Interviewer: What is the target?

Designer: The chi subunit of DNA polymerase III from Beggiatoa, part of the bacterial replication machinery. The site combines a helix, strands and loops, with both hydrophobic and polar side chains.

Interviewer: The target's sequence is: MTVSPSADSPIASSSVQVDFYIIHKHAPQAVERFICRLIEKAYQQHYLVFIQANSAEQAKHLDQLLWVVNPDSFIPHALLLTGDVETTCLNGQGDSMAFPVLISYGNQPQTPRSLLVNLTATVPVYFDQFQRIAEVVTPDEPARVAGRQRFRFYREQKFTLSAHDISL

The starting design, a 64-residue minibinder, is: MSLEEQARSLPEEFIPKFALRKLEKIEKEYEEIGDEEGLQKAKVELSAAISIVLTEKEKERRRQ

Backbone model:
């Protein structure tokens, strides 16, 4: 119940914004393209994005898709699979820079991130490290049941919740 | 020339196509070698080089 007193910010914005994207129907593969467009928008708004994929195969598919989804705009990204250490890059000044988009399975953020995109059935234990969370719910009944459970969890956290009905 | 230097020399609107061409070459080389770890390392290096250049160009635009 008690939290660490080590946070010294004079005023903290404690409200996390959670957006649920509830997909009612979709063409094959349309969900992954939707996720890529969501990532692109977030990148353009300067979020540091962390995507928790539902499988290593989904993570690898999203990785490849981000290279090609918009031929006029490149989104720098990297995979963070089980056992990986988060990769940073060095600019011409020698400063370490985080990749703006990480796609993960079987791992967790190792540097600060601002947007979580959750593609799994459960809320990741590290959910509270983010300013914003995007939850994707596919139309099958098990995903809808799991989505309602995640929605209830965030409501109990007193986070700001919005739901968006999507047909792809 | 390094990937950074090559990308930096291009007009910004051409950088995404440059990245796709380099990715295609890297993927072909991996297929010939059969080295998945090397492929992933090369993709990360390409992504990092492009990220650096895009960040530099964004900062230049903001100072406009």
């Amino acid at each position: 119940m008690t939290v660490s007193p080590s946070a010294d910010s004079p005023i903290a914005s404690s409200s996390v914004q959670v957006d649920f994207y509830i997909i009612h129907k979709h063409a094959p593969q349309a969900v992954e393209r939707f996720i890529c467009r969501l990532i692109e928008k977030a990148y353009q708004q300067h979020y540091l994005v962390f995507i928790q994929a539902n499988s290593a195969e989904q993570a690898k598919h999203l990785d490849q898709l981000l290279w090609v989804v918009n031929p006029d705009s490149f989104i720098p990204h990297a995979l963070l699979l089980t056992g990986d250490v988060e990769t940073t890059c060095l600019n011409g000044q020698g400063d370490s820079m985080a990749f703006p988009v990480l796609i993960s399975y079987g791992n967790q953020p190792q540097t600060p991130r601002s947007l979580l995109v959750n593609l799994t059935a459960t809320v990741p234990v590290y959910f509270d490290q983010f300013q914003r969370i995007a939850e994707v719910v596919t139309p099958d009944e098990p995903a809808r049941v799991a989505g309602r459970q995640r929605f209830r969890f965030y409501r109990e956290q007193k986070f700001t919740l919005s739901a968006h009905d999507i047909s792809l | 020339m390094s990937l950074e230097e090559q990308a930096r020399s291009l007009p910004e609107e051409f950088i995404p196509k440059f990245a796709l061409r380099k990715l295609e070459k890297i993927e072909k080389e991996y297929e010939e070698i059969g080295d998945e770890e090397g492929l992933q390392k090369a993709k990360v290096e390409l992504s990092a080089a492009i990220s650096i250049v895009l960040t530099e160009k964004e900062k230049e635009r903001r100072r406009q």

How do they meet?

Designer: The binder's second and third helices lie against a surface that includes the target's Asp63, Trp67, Phe74, Pro76 and Phe99. All structures and outcomes here are computed, with nothing measured. Each candidate is compared with the parent, the best design so far.

Interviewer: What happens with tyrosine in place of the binder's Lys43?

Designer: That third-helix lysine forms a salt bridge with the target's Asp63 and rests against Trp67. The mutation brings a large predicted loss. No reliable bound arrangement emerges, perhaps because a rigid ring cannot follow the path of a slender, flexible chain.

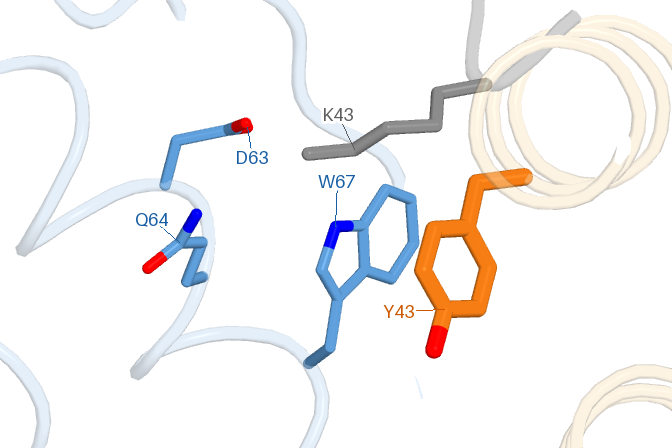
Tyrosine in place of Lys43 near Asp63, Gln64 and Trp67, with the old side chain gray, the new one orange and target residues blue. Each close-up shows one of several predicted models, with close polar atoms joined by dashes; the discussion ignores those that don't recur across predictions.

Interviewer: And asparagine in place of the same Lys43?

Designer: Predicted binding is sharply reduced, and the binder's placement is again uncertain. Asparagine may be too short and polar to lie along the target's Trp67, and it is less suited to a helix.

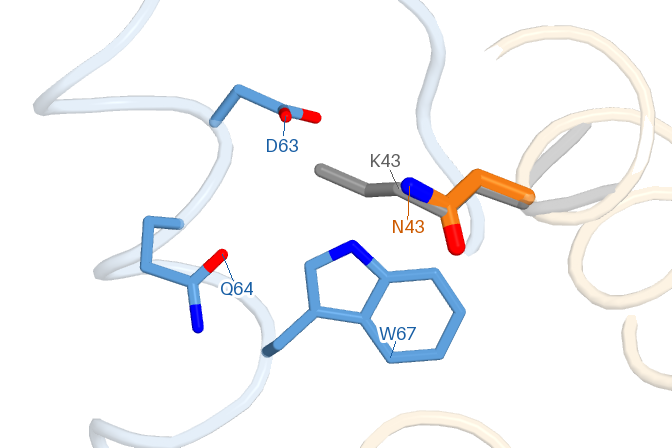
Asparagine in place of Lys43, laid onto the parent's pose, with the target's Asp63, Gln64 and Trp67.

Interviewer: What about glutamine in place of Glu27?

Designer: This second-helix residue has no lasting contact with the target. Predicted binding is essentially unchanged. Glutamine makes none either, so the charge seems to matter little, and the starting design remains the parent.

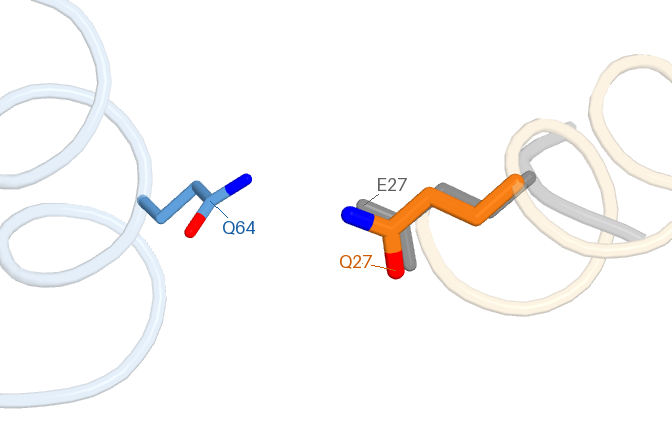
Glutamine in place of Glu27, with the target's Gln64.

Interviewer: How does phenylalanine fare in place of Ser51?

Designer: The serine, on the third helix, touches the target's Pro76. This candidate shows a large predicted gain and becomes the parent. The ring keeps Pro76 and reaches Cys89, Met97, Ala98, Phe99 and Pro100, apparently filling a hydrophobic pocket that serine leaves mostly empty. Elsewhere, the binder's Leu20 picks up Trp67, while its Ala48 loses Cys89.

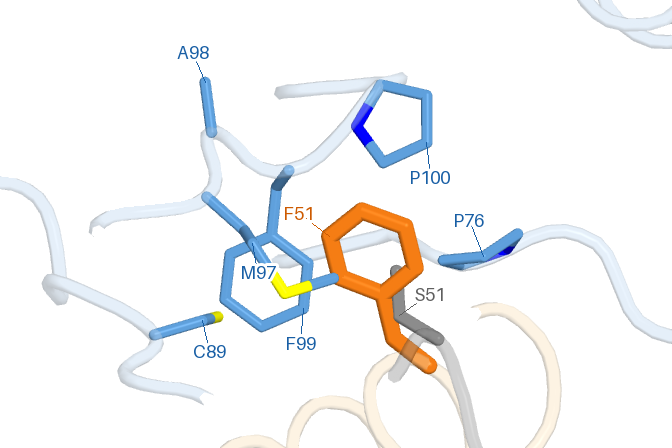
Phenylalanine in place of Ser51, with the target's Pro76, Cys89, Met97, Ala98, Phe99 and Pro100.

Interviewer: What does methionine do in place of Lys43?

Designer: In this parent, the lysine pairs with the target's Asp63 and hydrogen-bonds to Gln64. Predicted binding holds about level, so lysine stays. Methionine only grazes those residues and Trp67, while the binder's Glu36 gains a salt bridge to Lys60 and its Val44 meets Ala78. A long, flexible chain may matter more than charge, although the new contacts could be compensating, and tyrosine and asparagine were judged in a different parent.

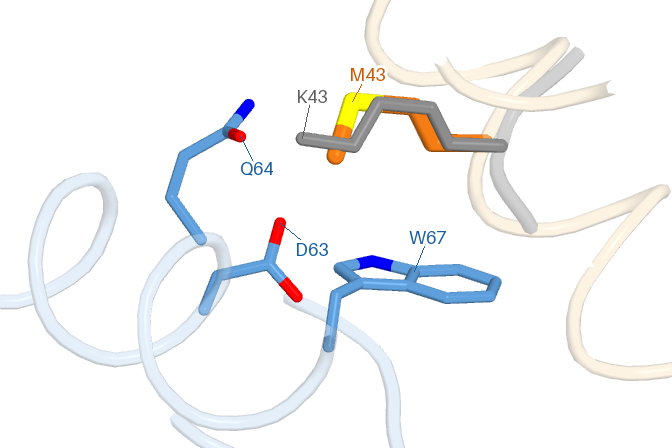
Methionine in place of Lys43, with the target's Asp63, Gln64 and Trp67.

Interviewer: And lysine in place of Glu29?

Designer: The glutamate sits on the second helix, without steady target contact. There is no real predicted gain or loss. Lysine stays clear of the target too, which probably explains why reversing the charge does so little. The mutation is not kept.

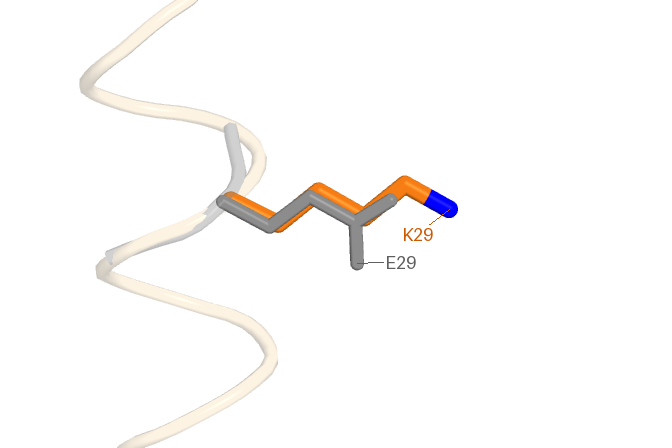
Lysine in place of Glu29, with no target residue close enough to be drawn.

Interviewer: What about leucine in place of Lys17?

Designer: This second-helix lysine brushes the target's Pro71 and Asp72. Predicted binding stays much the same, as does the parent. Leucine has no persistent partner, suggesting that those light contacts contribute little.

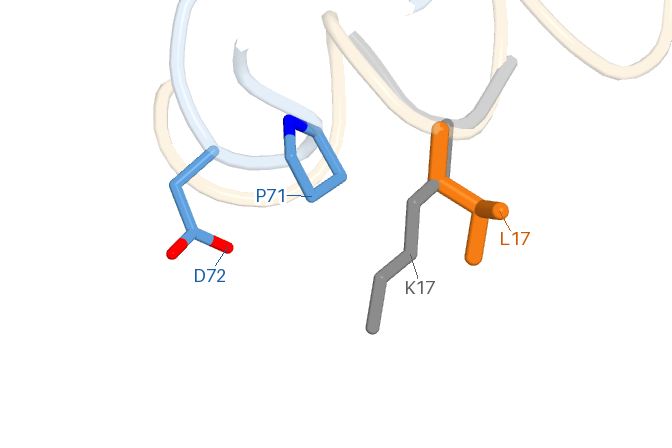
Leucine in place of Lys17, with the target's Pro71 and Asp72.

Interviewer: Suppose valine goes in place of Ile50?

Designer: The isoleucine, on the third helix, leans against the target's Phe74. The candidate is roughly even with the parent in predicted binding and is not adopted. Valine still reaches Phe74, so a slightly smaller branched side chain seems sufficient.

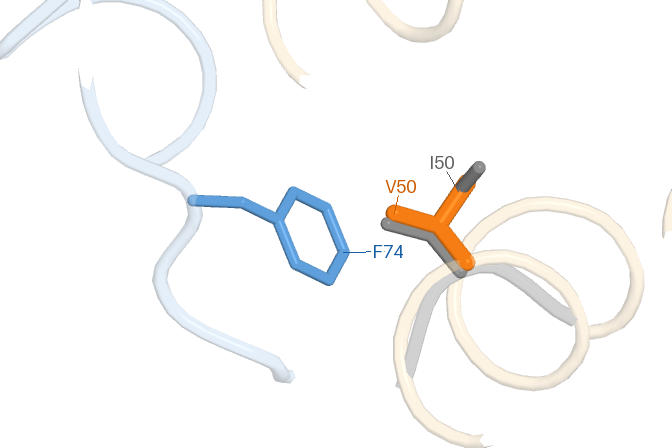
Valine in place of Ile50, with the target's Phe74.

Interviewer: What comes of proline in place of Ala48?

Designer: The alanine lies within the third helix, against the target's Phe99. The predicted loss is large, and the complex has no dependable pose. Proline lacks the backbone hydrogen needed for helical hydrogen bonding, so it probably distorts the helix carrying much of the interface.

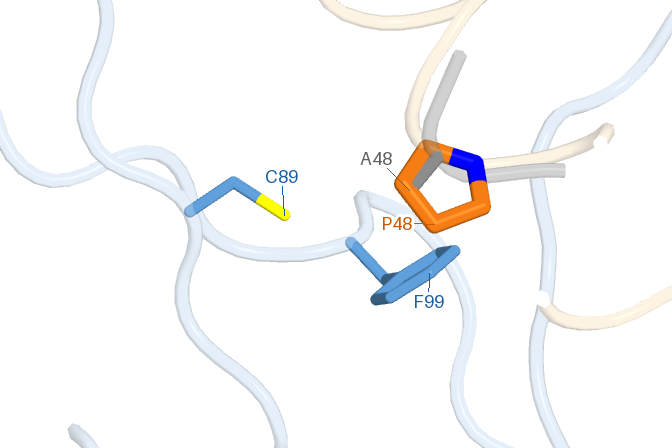
Proline in place of Ala48, with the target's Cys89 and Phe99.

Interviewer: And tyrosine in place of Ser47?

Designer: This third-helix serine nestles against the target's Trp67 and Phe99 and hydrogen-bonds to the backbone of His77. Predicted binding is greatly reduced. The binder cannot be placed with confidence, most likely because the space is too tight for a ring.

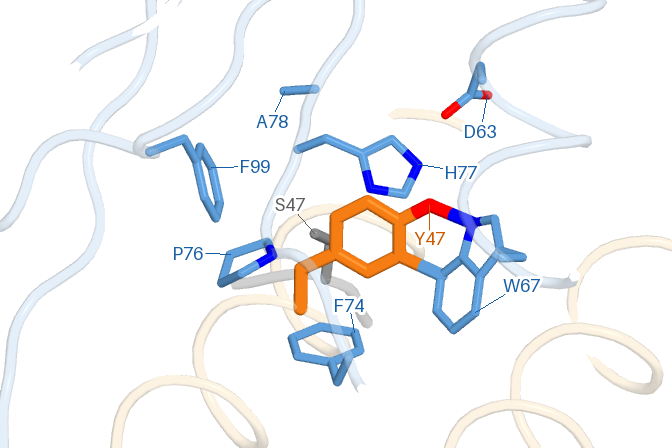
Tyrosine in place of Ser47, with the target's Asp63, Trp67, Phe74, Pro76, His77, Ala78 and Phe99.

Interviewer: How about proline in place of Lys43?

Designer: The parent's lysine engages the target's Asp63 and Gln64. A steep predicted loss follows, with no trustworthy bound structure. Proline lacks the reach of lysine or methionine and probably disrupts the third helix as well.

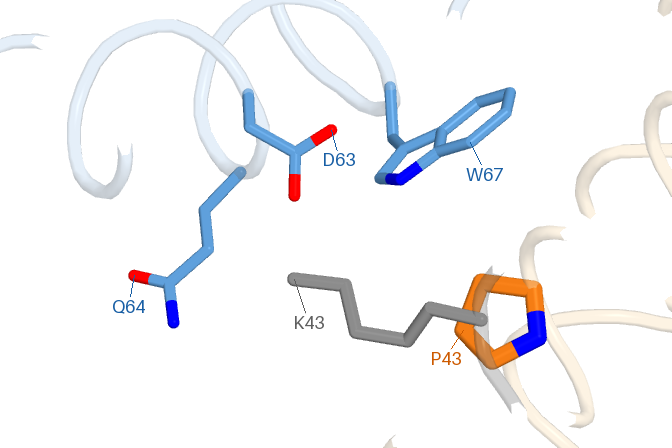
Proline in place of Lys43, with the target's Asp63, Gln64 and Trp67.

Interviewer: What happens with glutamate in place of Ala48, the residue against the target's Phe99?

Designer: Predicted binding is reduced. Glutamate touches Cys89 instead of Phe99, and a new salt bridge from the binder's Glu36 to the target's Lys60 does not make up the difference. A larger, charged group probably suits this hydrophobic spot poorly.

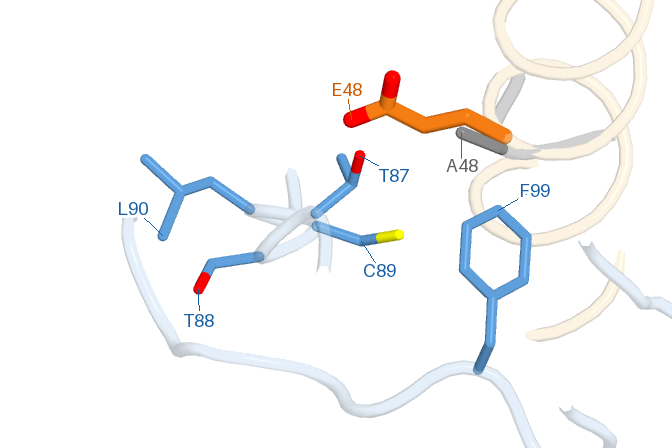
Glutamate in place of Ala48, with the target's Thr87, Thr88, Cys89, Leu90 and Phe99.

Interviewer: And isoleucine in place of Ser47?

Designer: Serine has its contacts with the target's Trp67 and Phe99 and its bond to the His77 backbone. The result is a predicted loss. Isoleucine touches all of these plus Phe74 and Pro76, and the binder's Ala48 regains Cys89, but the hydrogen bond is gone. Broader contact apparently cannot repay covering a backbone polar group without offering it a partner.

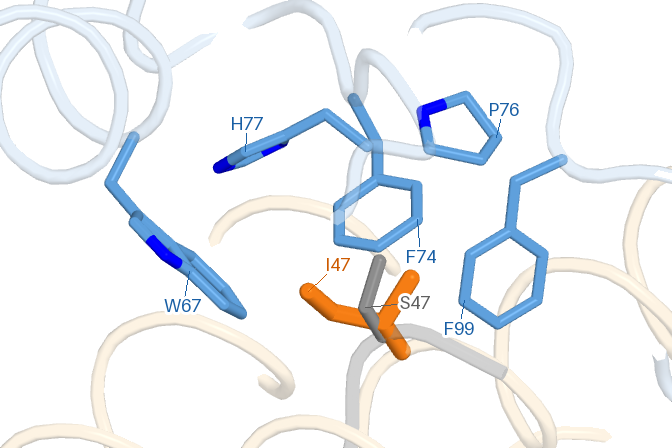
Isoleucine in place of Ser47, with the target's Trp67, Phe74, Pro76, His77 and Phe99.

Interviewer: What about aspartate in place of that same Ser47?

Designer: Predicted binding is about unchanged, so serine stays. Aspartate keeps the bond to the target's His77 backbone, hydrogen-bonds further with that residue, and touches Trp67, Phe74, Pro76 and Phe99. The binder's Ile52 gains Cys89, but its Leu20 loses Trp67 and its Val44 loses Thr87 and Phe99. Together, the variants suggest that this position needs a small hydrogen-bonding side chain.

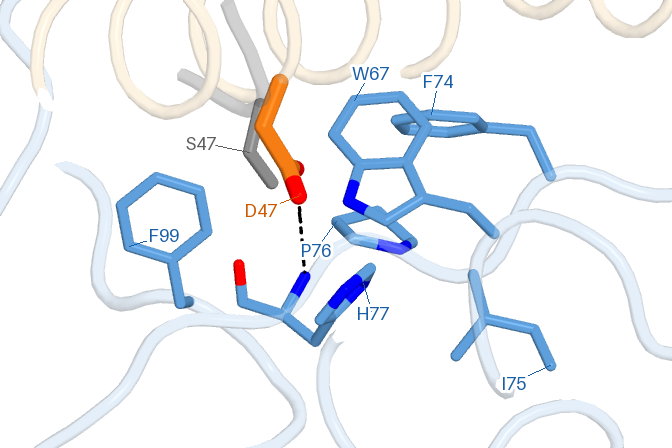
Aspartate in place of Ser47, with the target's Trp67, Phe74, Ile75, Pro76, His77 and Phe99.

Interviewer: How does tryptophan do in place of Ile50, beside the target's Phe74?

Designer: It gives a large predicted loss. Tryptophan still touches Phe74, and the binder's Ile52 gains Cys89, so the contacts do not explain the drop. Since valine is tolerated, excess bulk is a plausible cause.

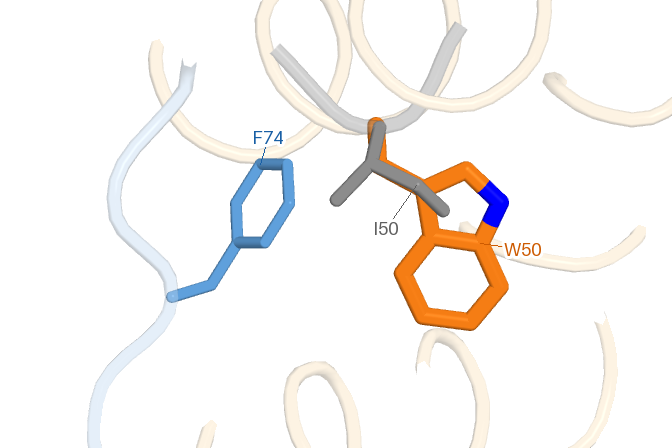
Tryptophan in place of Ile50, with the target's Phe74.

Interviewer: And tyrosine in place of Leu23?

Designer: The leucine, on the second helix, rests on the target's Trp67. Predicted binding is improved, and this candidate becomes the parent. Tyrosine spans Trp67 and Val68, probably covering that hydrophobic surface more fully. The binder's Leu20 also shifts from Trp67 to Val68, and its Ile52 reaches Cys89.

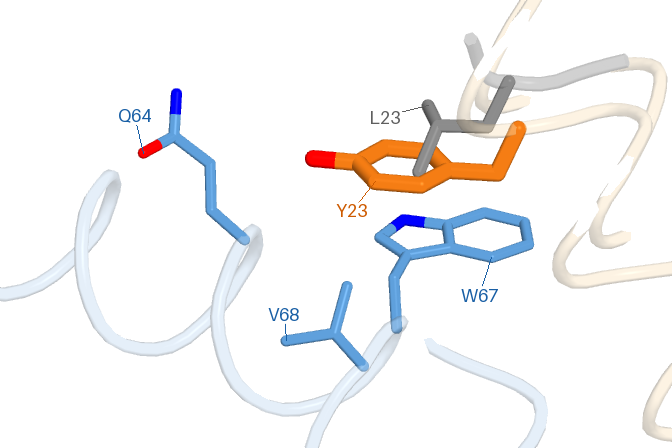
Tyrosine in place of Leu23, with the target's Gln64, Trp67 and Val68.

Interviewer: What about arginine in place of Lys59?

Designer: This lysine, late in the third helix, only skims the target's Gln93. The mutation makes little difference to predicted binding and is not carried forward. Arginine comes near Asn91, Gln93 and Asp95, seemingly too loosely to matter.

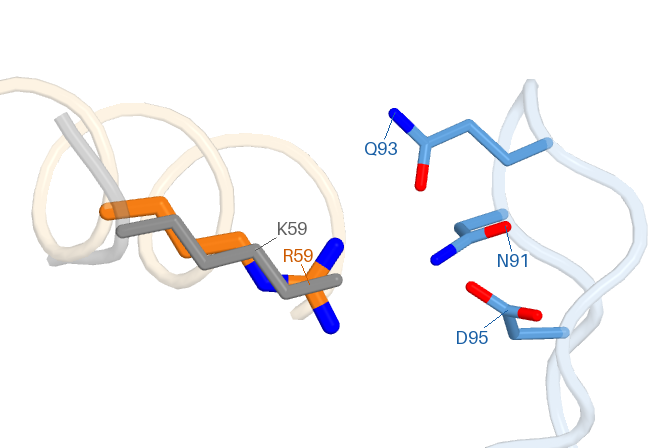
Arginine in place of Lys59, with the target's Asn91, Gln93 and Asp95.

Interviewer: Which design is best overall?

Designer: The one with phenylalanine in place of Ser51 and tyrosine in place of Leu23. Its interface is confidently modelled, with a large predicted gain over the start.

Its sequence is: MSLEEQARSLPEEFIPKFALRKYEKIEKEYEEIGDEEGLQKAKVELSAAIFIVLTEKEKERRRQ

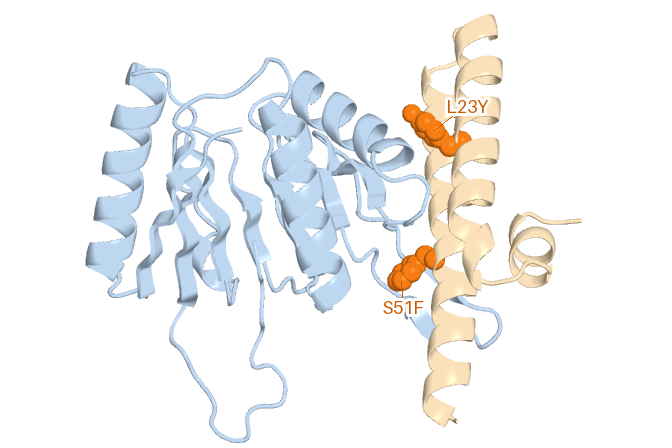
The whole final complex, with the target pale blue, the binder pale orange and the side chains that differ from the start as orange spheres.

Interviewer: What does this target want from a binder?

Designer: The predictions favor aromatic rings where there is room for them: the binder's Phe51 in the pocket around the target's Pro76, Met97 and Phe99, and its Tyr23 over Trp67 and Val68. They favor a small hydrogen-bonding residue at binder position 47, facing the target's His77 backbone, and a small nonpolar one at 48. Position 50 suits isoleucine or valine, and 43 a long, flexible chain such as lysine or methionine.

The binder's Pro16, Ala19, Leu20, Val44, Leu46, Ile52, Leu54 and Thr55 supply further modelled contacts, though none is varied here. Positions 27, 29 and 59 tolerate the mutations tried, as does 17, although Lys17 forms a salt bridge with the target's Asp72 in the final model.

The predictions argue against proline within the third helix, bulky rings at 43, 47 or 50, asparagine at 43, isoleucine at 47 and glutamate at 48. Added bulk appears to help only where the target has space to receive it.